# Mutating a minibinder against TsaE

A tyrosine set in a helix, with leucines and acidic residues nearby, marks the site considered here on TsaE, a bacterial tRNA threonylcarbamoyladenosine biosynthesis protein. All structures and binding effects below are predictions, as none of these binders has been made or assayed.

Target sequence: MKYMSKSDNETVMLGKRLGSILKGGDAVALSGPLGSGKTWLTKGIGIGLGVDPDEVISSPSFSLVNEYQGRCLLYHIDLYRLDKLNDIALLGLDDYFHENSAVVVEWSERSPGLFPPGYISIRIEITGDNTRSIEINSDDPDTLERLEKGFI

Starting binder, a helical protein of 87 residues: MELEELRAENKELQRAARAAATPEERRQARKALQRLGAVLIDPSDAGSARFIEAAIALVERNAGSDFMRRLLRHARRIREYYRRVHQ

The two are predicted to dock like this:
Amino acid sequence: MKYMSKSDNETVMLGKRLGSILKGGDAVALSGPLGSGKTWLTKGIGIGLGVDPDEVISSPSFSLVNEYQGRCLLYHIDLYRLDKLNDIALLGLDDYFHENSAVVVEWSERSPGLFPPGYISIRIEITGDNTRSIEINSDDPDTLERLEKGFI
Amino acid sequence: MELEELRAENKELQRAARAAATPEERRQARKALQRLGAVLIDPSDAGSARFIEAAIALVERNAGSDFMRRLLRHARRIREYYRRVHQ
């Protein structure tokens, strides 16, 4: 599934649509270059999950993981500073991936073995000054169906 | 080697937190150990000092149990090791 965004606000609104269909157990692998809008998309996901709109969803660069309460727990993980991740077990991230939480990981290409089966992959490409191409996919047929229904 | 010992202790404390702590202690220990783990991946990264400081501050506020005191001692060993790497 491929979408075009023409502004930060459109990226947030796409994230809101995705967040409205997420549930506990979902994991989102978010990739794209610096400044592509990954954190804007994550902000939208939080809103769609019902996170208090007054919460400041920002990159958890030095905290590694930020936690928010929506319909389920939302864990926002940012691997930006870990460009040579050799031993993922040192980070202890596996505990965030459980049936009562949704997880969004920025810079997910740095941890390809982290995600459970059926995770949602999102790739953001910069296509112009304010334009982005956002591709959403999953290898799980049930997850793909849920995504397609939620974006009708 | 000291780094290998620190890495092994970090993983052991991650495991021990699941069994030994209240739900709030588990949450705080998890956050501290993740920050320390990020340092231990590459101790030569000069930007990692903030991870150490954040981890120590979080654990010091909660150093009432034997487990949290063990975690604090571990975090201080990592800080001392990091400082030697960056002298």
């Amino acid at each position: 599934m491929k979408y075009m965004s023409k502004s930060d606000n459109e990226t947030v609104m796409l994230g809101k649509r995705l967040g409205s269909i997420l549930k506990g157990g979902d994991a989102v692998a978010l990739s794209g270059p610096l400044g592509s809008g990954k954190t804007w998309l994550t902000k939208g996901i939080g809103i769609g999950l019902g996170v208090d709109p007054d919460e400041v969803i920002s990159s958890p660069s030095f905290s590694l993981v930020n936690e928010y309460q929506g319909r389920c727990l939302l864990y926002h993980i940012d691997l930006y500073r870990l460009d040579k991740l050799n031993d993922i077990a040192l980070l202890g991230l596996d505990d965030y991936f459980h049936e009562n939480s949704a997880v969004v990981v920025e810079w997910s290409e740095r941890s390809p073995g982290l995600f459970p089966p059926g995770y949602i992959s999102i790739r953001i490409e910069i296509t112009g000054d304010n334009t982005r191409s956002i591709e959403i996919n999953s290898d799980d047929p049930d997850t793909l169906e849920r995504l397609e229904k939620g974006f009708i | 080697m000291e780094l290998e010992e620190l890495r092994a202790e970090n993983k052991e404390l991650q495991r021990a937190a699941r069994a030994a702590a209240t739900p709030e202690e588990r949450r705080q220990a998890r956050k501290a150990l993740q920050r320390l783990g990020a340092v231990l991946i590459d101790p030569s990264d000069a930007g990692s000092a903030r991870f150490i400081e954040a981890a120590i501050a979080l654990v010091e506020r909660n150093a009432g149990s034997d487990f949290m005191r063990r975690l604090l001692r571990h975090a201080r060993r990592i800080r001392e090791y990091y400082r030697r790497v960056h002298q």

Each mutant is built from and compared with the incumbent, the best design so far. Mutations are always in the binder, and they carry forward only when their mutant becomes the incumbent.

1. Binder Q34, in helix 2, rests against target Y96 and hydrogen-bonds to it. What does Q34T do?

Result: The mutant outperforms the start in silico and becomes the incumbent. T34 keeps both interactions, adds packing against target L64 and L91, and hydrogen-bonds to the L91 backbone. Binder R30 and K31 also gain contacts. Threonine's methyl and hydroxyl probably suit a patch that is both greasy and polar.

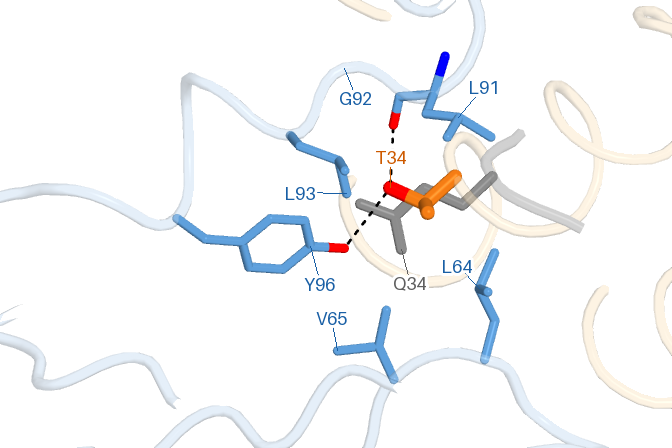
Q34T, with the old side chain gray, the new one orange, and target residues including L64, L91 and Y96 blue. Only one of the repeated predictions is pictured each time, with dashes for its possible hydrogen bonds; the text goes by what most predictions agree on, which may be fewer bonds.

2. Binder R61, in helix 3, makes no lasting contact with the target. How does R61A fare?

Result: It is predicted to be tolerated, without benefit, so the incumbent stays. Alanine makes no lasting contact either, which probably explains the indifference.

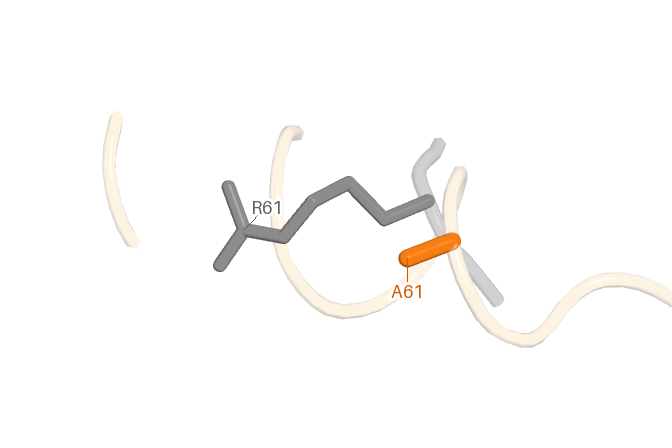
R61A, with no target residue near enough to draw.

3. Binder R7 lies against target L90, while binder K31 touches target V65 and forms a salt bridge with E67. Binder G37 grazes target L90 and L91, and binder D45 grazes target R81. What follows from R7L, K31P, G37H and D45F together?

Result: The set is predicted to be severely damaging and is discarded. No reliable bound arrangement emerges. Proline may distort helix 2, or histidine may crowd the target's leucines, but no single mutation can be blamed.

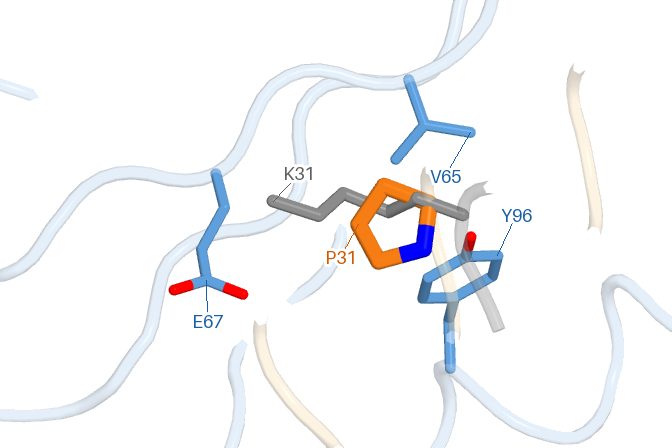
K31P beside target V65, E67 and Y96.

4. Binder R30, in helix 2, hydrogen-bonds to target Y75, lies against D95 and Y96, and bonds to Y96 through its own backbone. What is the effect of R30D?

Result: R30D is predicted to destabilize the complex greatly, and the incumbent stands. The binder can no longer be placed with confidence. Aspartate is probably too short to reach target Y75, and it brings negative charge near D95.

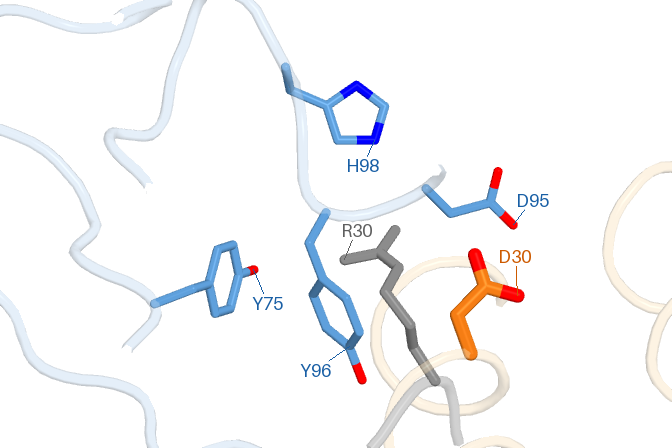
R30D with target Y75, D95, Y96 and H98.

5. Binder K11, in helix 1, forms a salt bridge with target D87 and touches L90. What happens with K11E?

Result: The mutant performs about level with the incumbent in silico and is not adopted. E11 loses the salt bridge but still meets target L90, suggesting that this charge pair contributes little.

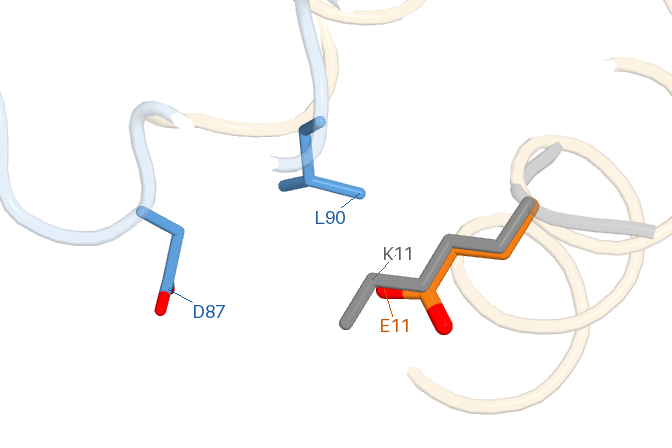
K11E near target D87 and L90.

6. Binder R7, in helix 1, leans on target L90. How does R7K compare?

Result: Predicted to be advantageous, R7K joins the incumbent. Lysine still leans on L90, and binder K31 gains packing against target E67. These small differences do not clearly explain the gain.

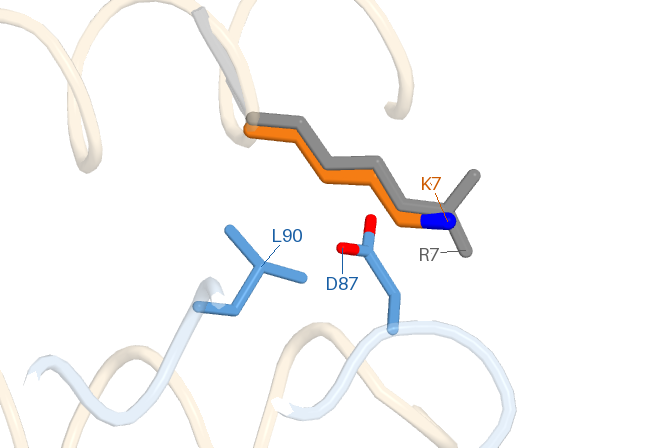
R7K alongside target D87 and L90.

7. Binder Q14 hydrogen-bonds to the backbone of target L90, binder A38 touches target L82, and binder G47 has no regular partner. What comes of Q14N, A38R and G47S?

Result: The combination underperforms in silico and is dropped. N14 only brushes target L90 and G92, R38 meets target L64 and L82, and S47 skims target F62 and R81. Salt bridges to target D94 and D95 appear, but binder T34 loses its packing on target L91, and binder R35 loses contacts with target S63 and V65. Those losses may outweigh the gains.

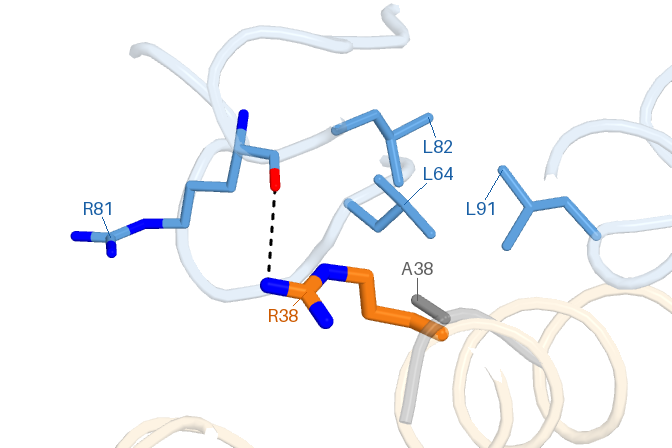
A38R among target L64, R81, L82 and L91.

8. Binder S44 sits in a loop, without a steady target contact. What does S44D change?

Result: The predicted effect is neutral, and S44 is retained. Aspartate also finds no partner, so its charge presumably matters little here.

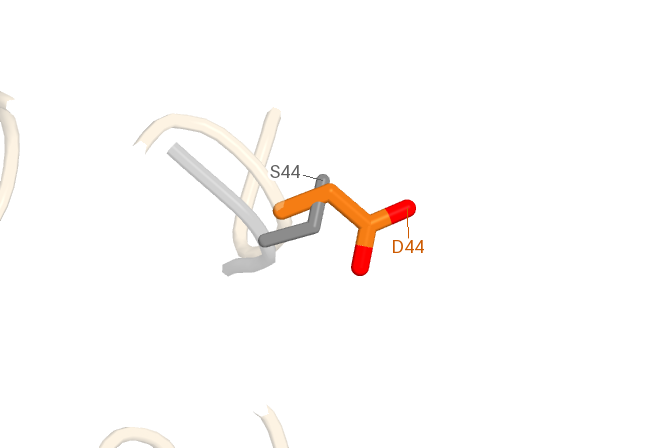
S44D, with no target residue within drawing distance.

9. Binder R35, in helix 2, sits against target S63 and hydrogen-bonds to the backbones of S63 and V65. How does R35A perform?

Result: It is predicted to destabilize the complex and is not kept. Alanine makes no persistent contact, probably because a methyl group has neither arginine's reach nor its hydrogen-bond donors.

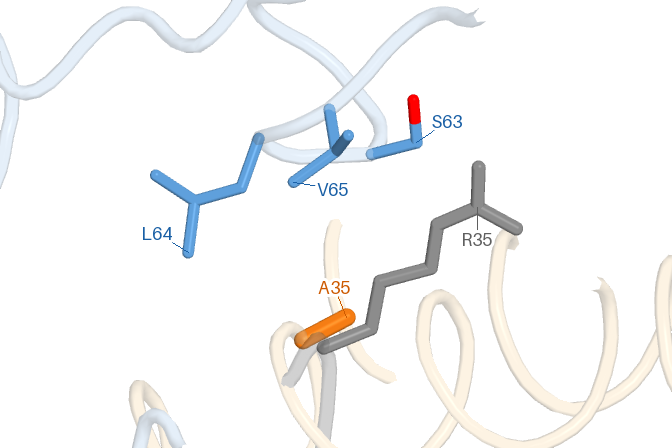
R35A next to target S63, L64 and V65.

10. Binder K7 rests on target L90. What does K7W bring?

Result: This mutant underperforms by a wide margin in silico, so K7 stays. No dependable binding geometry is found. Although a leucine neighbor might seem to welcome tryptophan, the rigid ring may fit poorly where flexible, positive lysine and arginine can lie near target D87.

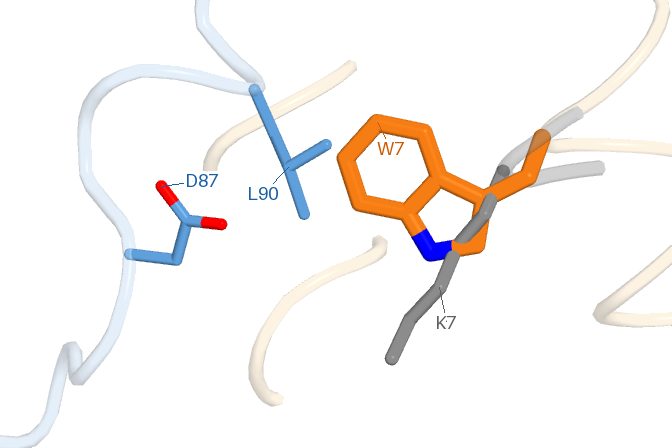
K7W with target D87 and L90.

11. Binder R30 engages target Y75, D95 and Y96, binder R35 bonds to the target backbone at S63 and V65, and binder L40 grazes target L90. What do R30E, R35K and L40D do?

Result: Severe damage is predicted, and the incumbent remains. The binder's position becomes uncertain. R30E echoes R30D, making repulsion from target D95 plausible, though the other mutations may contribute.

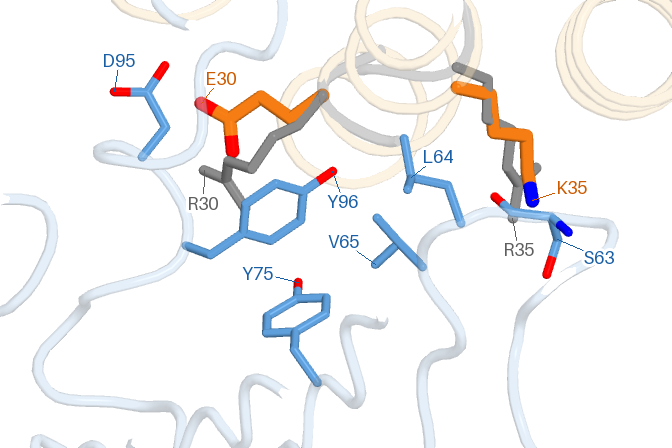
R35K and R30E, overlaid on the incumbent's pose, with target residues including S63, V65, Y75 and D95.

12. Binder Q14 bonds to the backbone of target L90, and binder T34 nestles among target L64, L91 and Y96. Binder loop residues D42 and D45 skim target K84 and R81, respectively. How do Q14Y, T34N, D42S and D45G fare?

Result: Together they are predicted to destabilize the complex sharply, and none is kept. With no trustworthy model of the contacts, the cause is unclear. Losing threonine's methyl at 34 and adding bulk at 14 are both candidates.

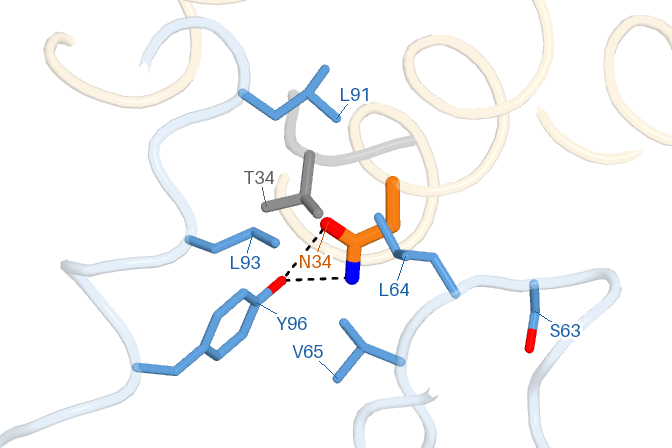
T34N amid target residues including L64, L91 and Y96.

13. Binder N10 lightly touches target L90, binder T34 contacts target L64, L91 and Y96, and binder R50, in helix 3, lies on target F62. What is the outcome of N10I, T34Y and R50W?

Result: The mutant heavily underperforms in silico and is set aside. It has no convincing placement on the target. Tyrosine may overfill the space that threonine occupies, but its effect is not isolated.

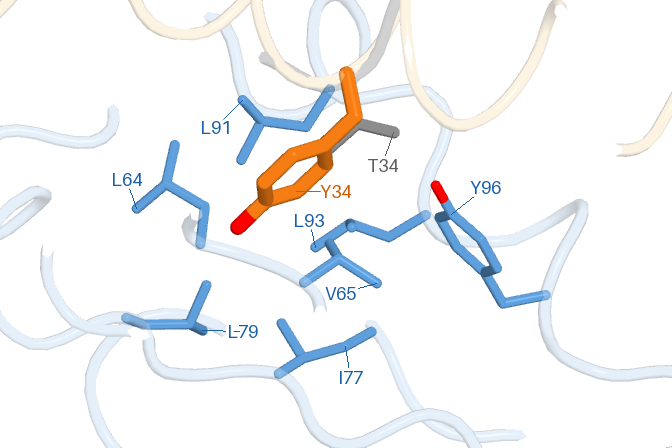
T34Y with target residues including L64, I77, L79, L91 and Y96.

14. In helix 1, binder N10 grazes target L90, binder Q14 bonds to that leucine's backbone, and binder R18 forms a salt bridge with target D95. What happens with N10Q, Q14N and R18K?

Result: The trio is predicted to stabilize the complex, giving a new incumbent. Q10 lies against target L90 and hydrogen-bonds to its backbone, while N14 preserves the existing bond. K18 only brushes target D94 and D95, and binder R30 now pairs with D95. Glutamine's extra reach at 10 may help, though credit belongs to the set.

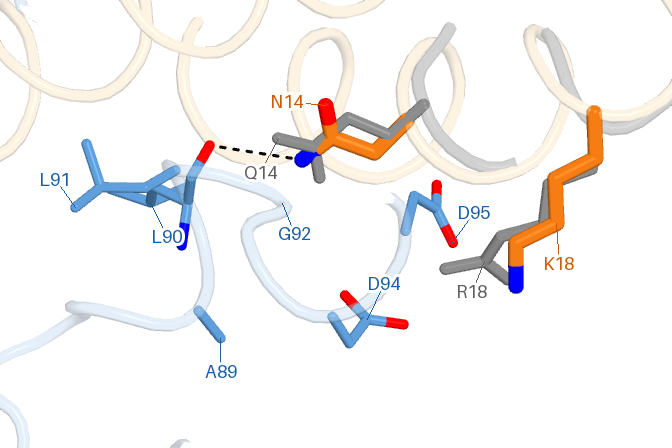
Q14N and R18K near target residues including L90, D94 and D95.

15. Binder K11 touches target L90, binder A38 skims target L64, L82 and L91, and binder D45 forms a salt bridge with target R81. What follows from K11Y, A38I and D45M?

Result: They are predicted to be damaging and are left behind. Y11 hydrogen-bonds to target D87 and meets A89 and L90, I38 contacts target L64 and L91, and M45 lies against target R81. However, the salt bridge is gone, binder T34 loses packing on target V65 and Y96, and binder R35 loses its bond to target S63. The new contacts may come at the cost of better ones.

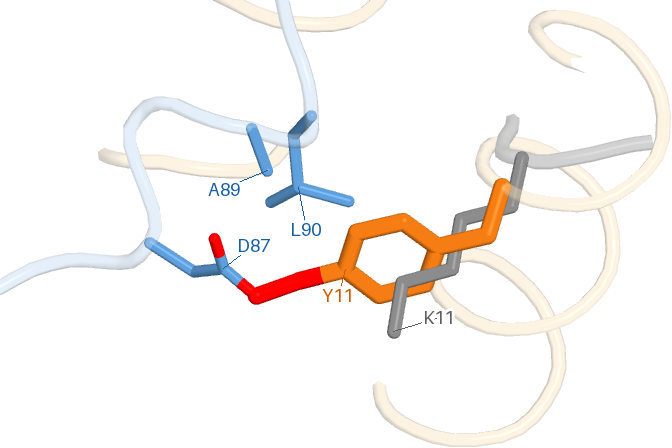
K11Y beside target D87, A89 and L90.

16. Binder K11 touches target L90, and binder K31 pairs with target E67. Binder A38 skims target L64, L82 and L91, while binder F51 lies across target F62, S63 and L64. How do K11L, K31L, A38R and F51D compare?

Result: The mutant outperforms the incumbent in silico and replaces it. L11 meets target A89 and L90, L31 meets target Y96, R38 reaches target L64, and binder I41 gains target L82. D51 scarcely contacts target F62, and binder R35 loses its bonds to the target backbone. Added hydrophobic packing may outweigh these losses, but the contributions cannot be separated.

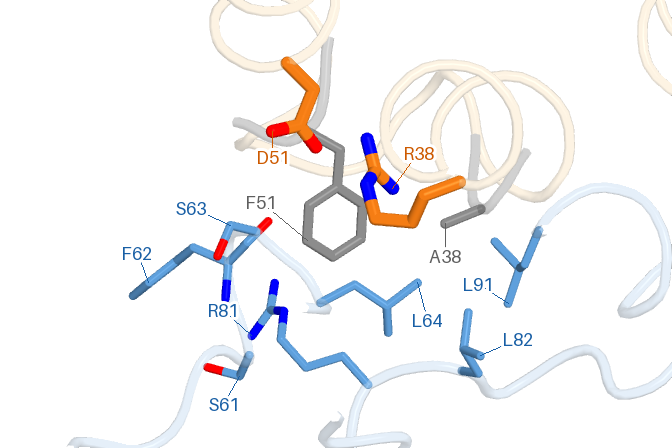
F51D and A38R with target residues including F62, S63, L64 and L82.

The best design overall is mutant 16, which carries R7K, N10Q, K11L, Q14N, R18K, K31L, Q34T, A38R and F51D. It far outperforms the start in silico, and its interface is predicted with confidence.

Final sequence: MELEELKAEQLELNRAAKAAATPEERRQARLALTRLGRVLIDPSDAGSARDIEAAIALVERNAGSDFMRRLLRHARRIREYYRRVHQ

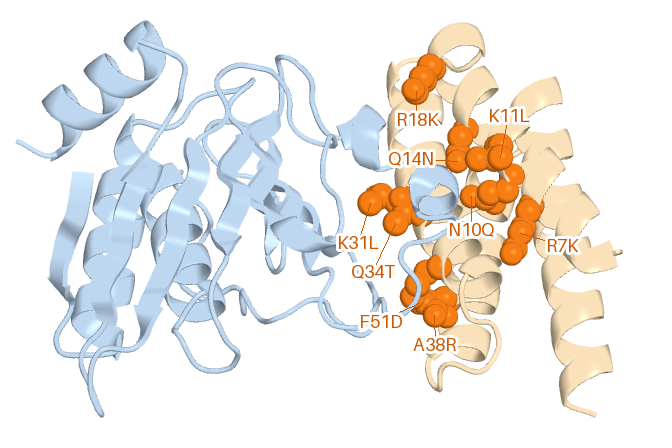
The whole final complex, with the target pale blue, the binder pale orange, and side chains that differ from the start as orange spheres.

What does TsaE want from a binder? In helix 2, the predictions favor a compact threonine at 34, among target L64, L91 and Y96, and an arginine at 30, reaching target Y75, D95 and Y96. Binder L31, R38 and I41 extend the packing. Arginine is preferred to alanine at 35, although its backbone bonds are absent from the final design.

In helix 1, the predictions favor surrounding target L90 with lysine at 7, a side chain able to pack at 11, and amides at 10 and 14 that bond to the target backbone. Complementary charges complete the modelled interface: binder K7, K18, R26, R27 and D45 pair with target D87, D94, D95, E67 and R81, respectively.

The clearest things to avoid are aspartate at 30, tryptophan at 7 and alanine at 35. Glutamate at 30, proline at 31, and asparagine or tyrosine at 34 are also suspect, but appear only alongside other mutations. The substitutions at 44 and 61, away from the interface, offer no predicted gain.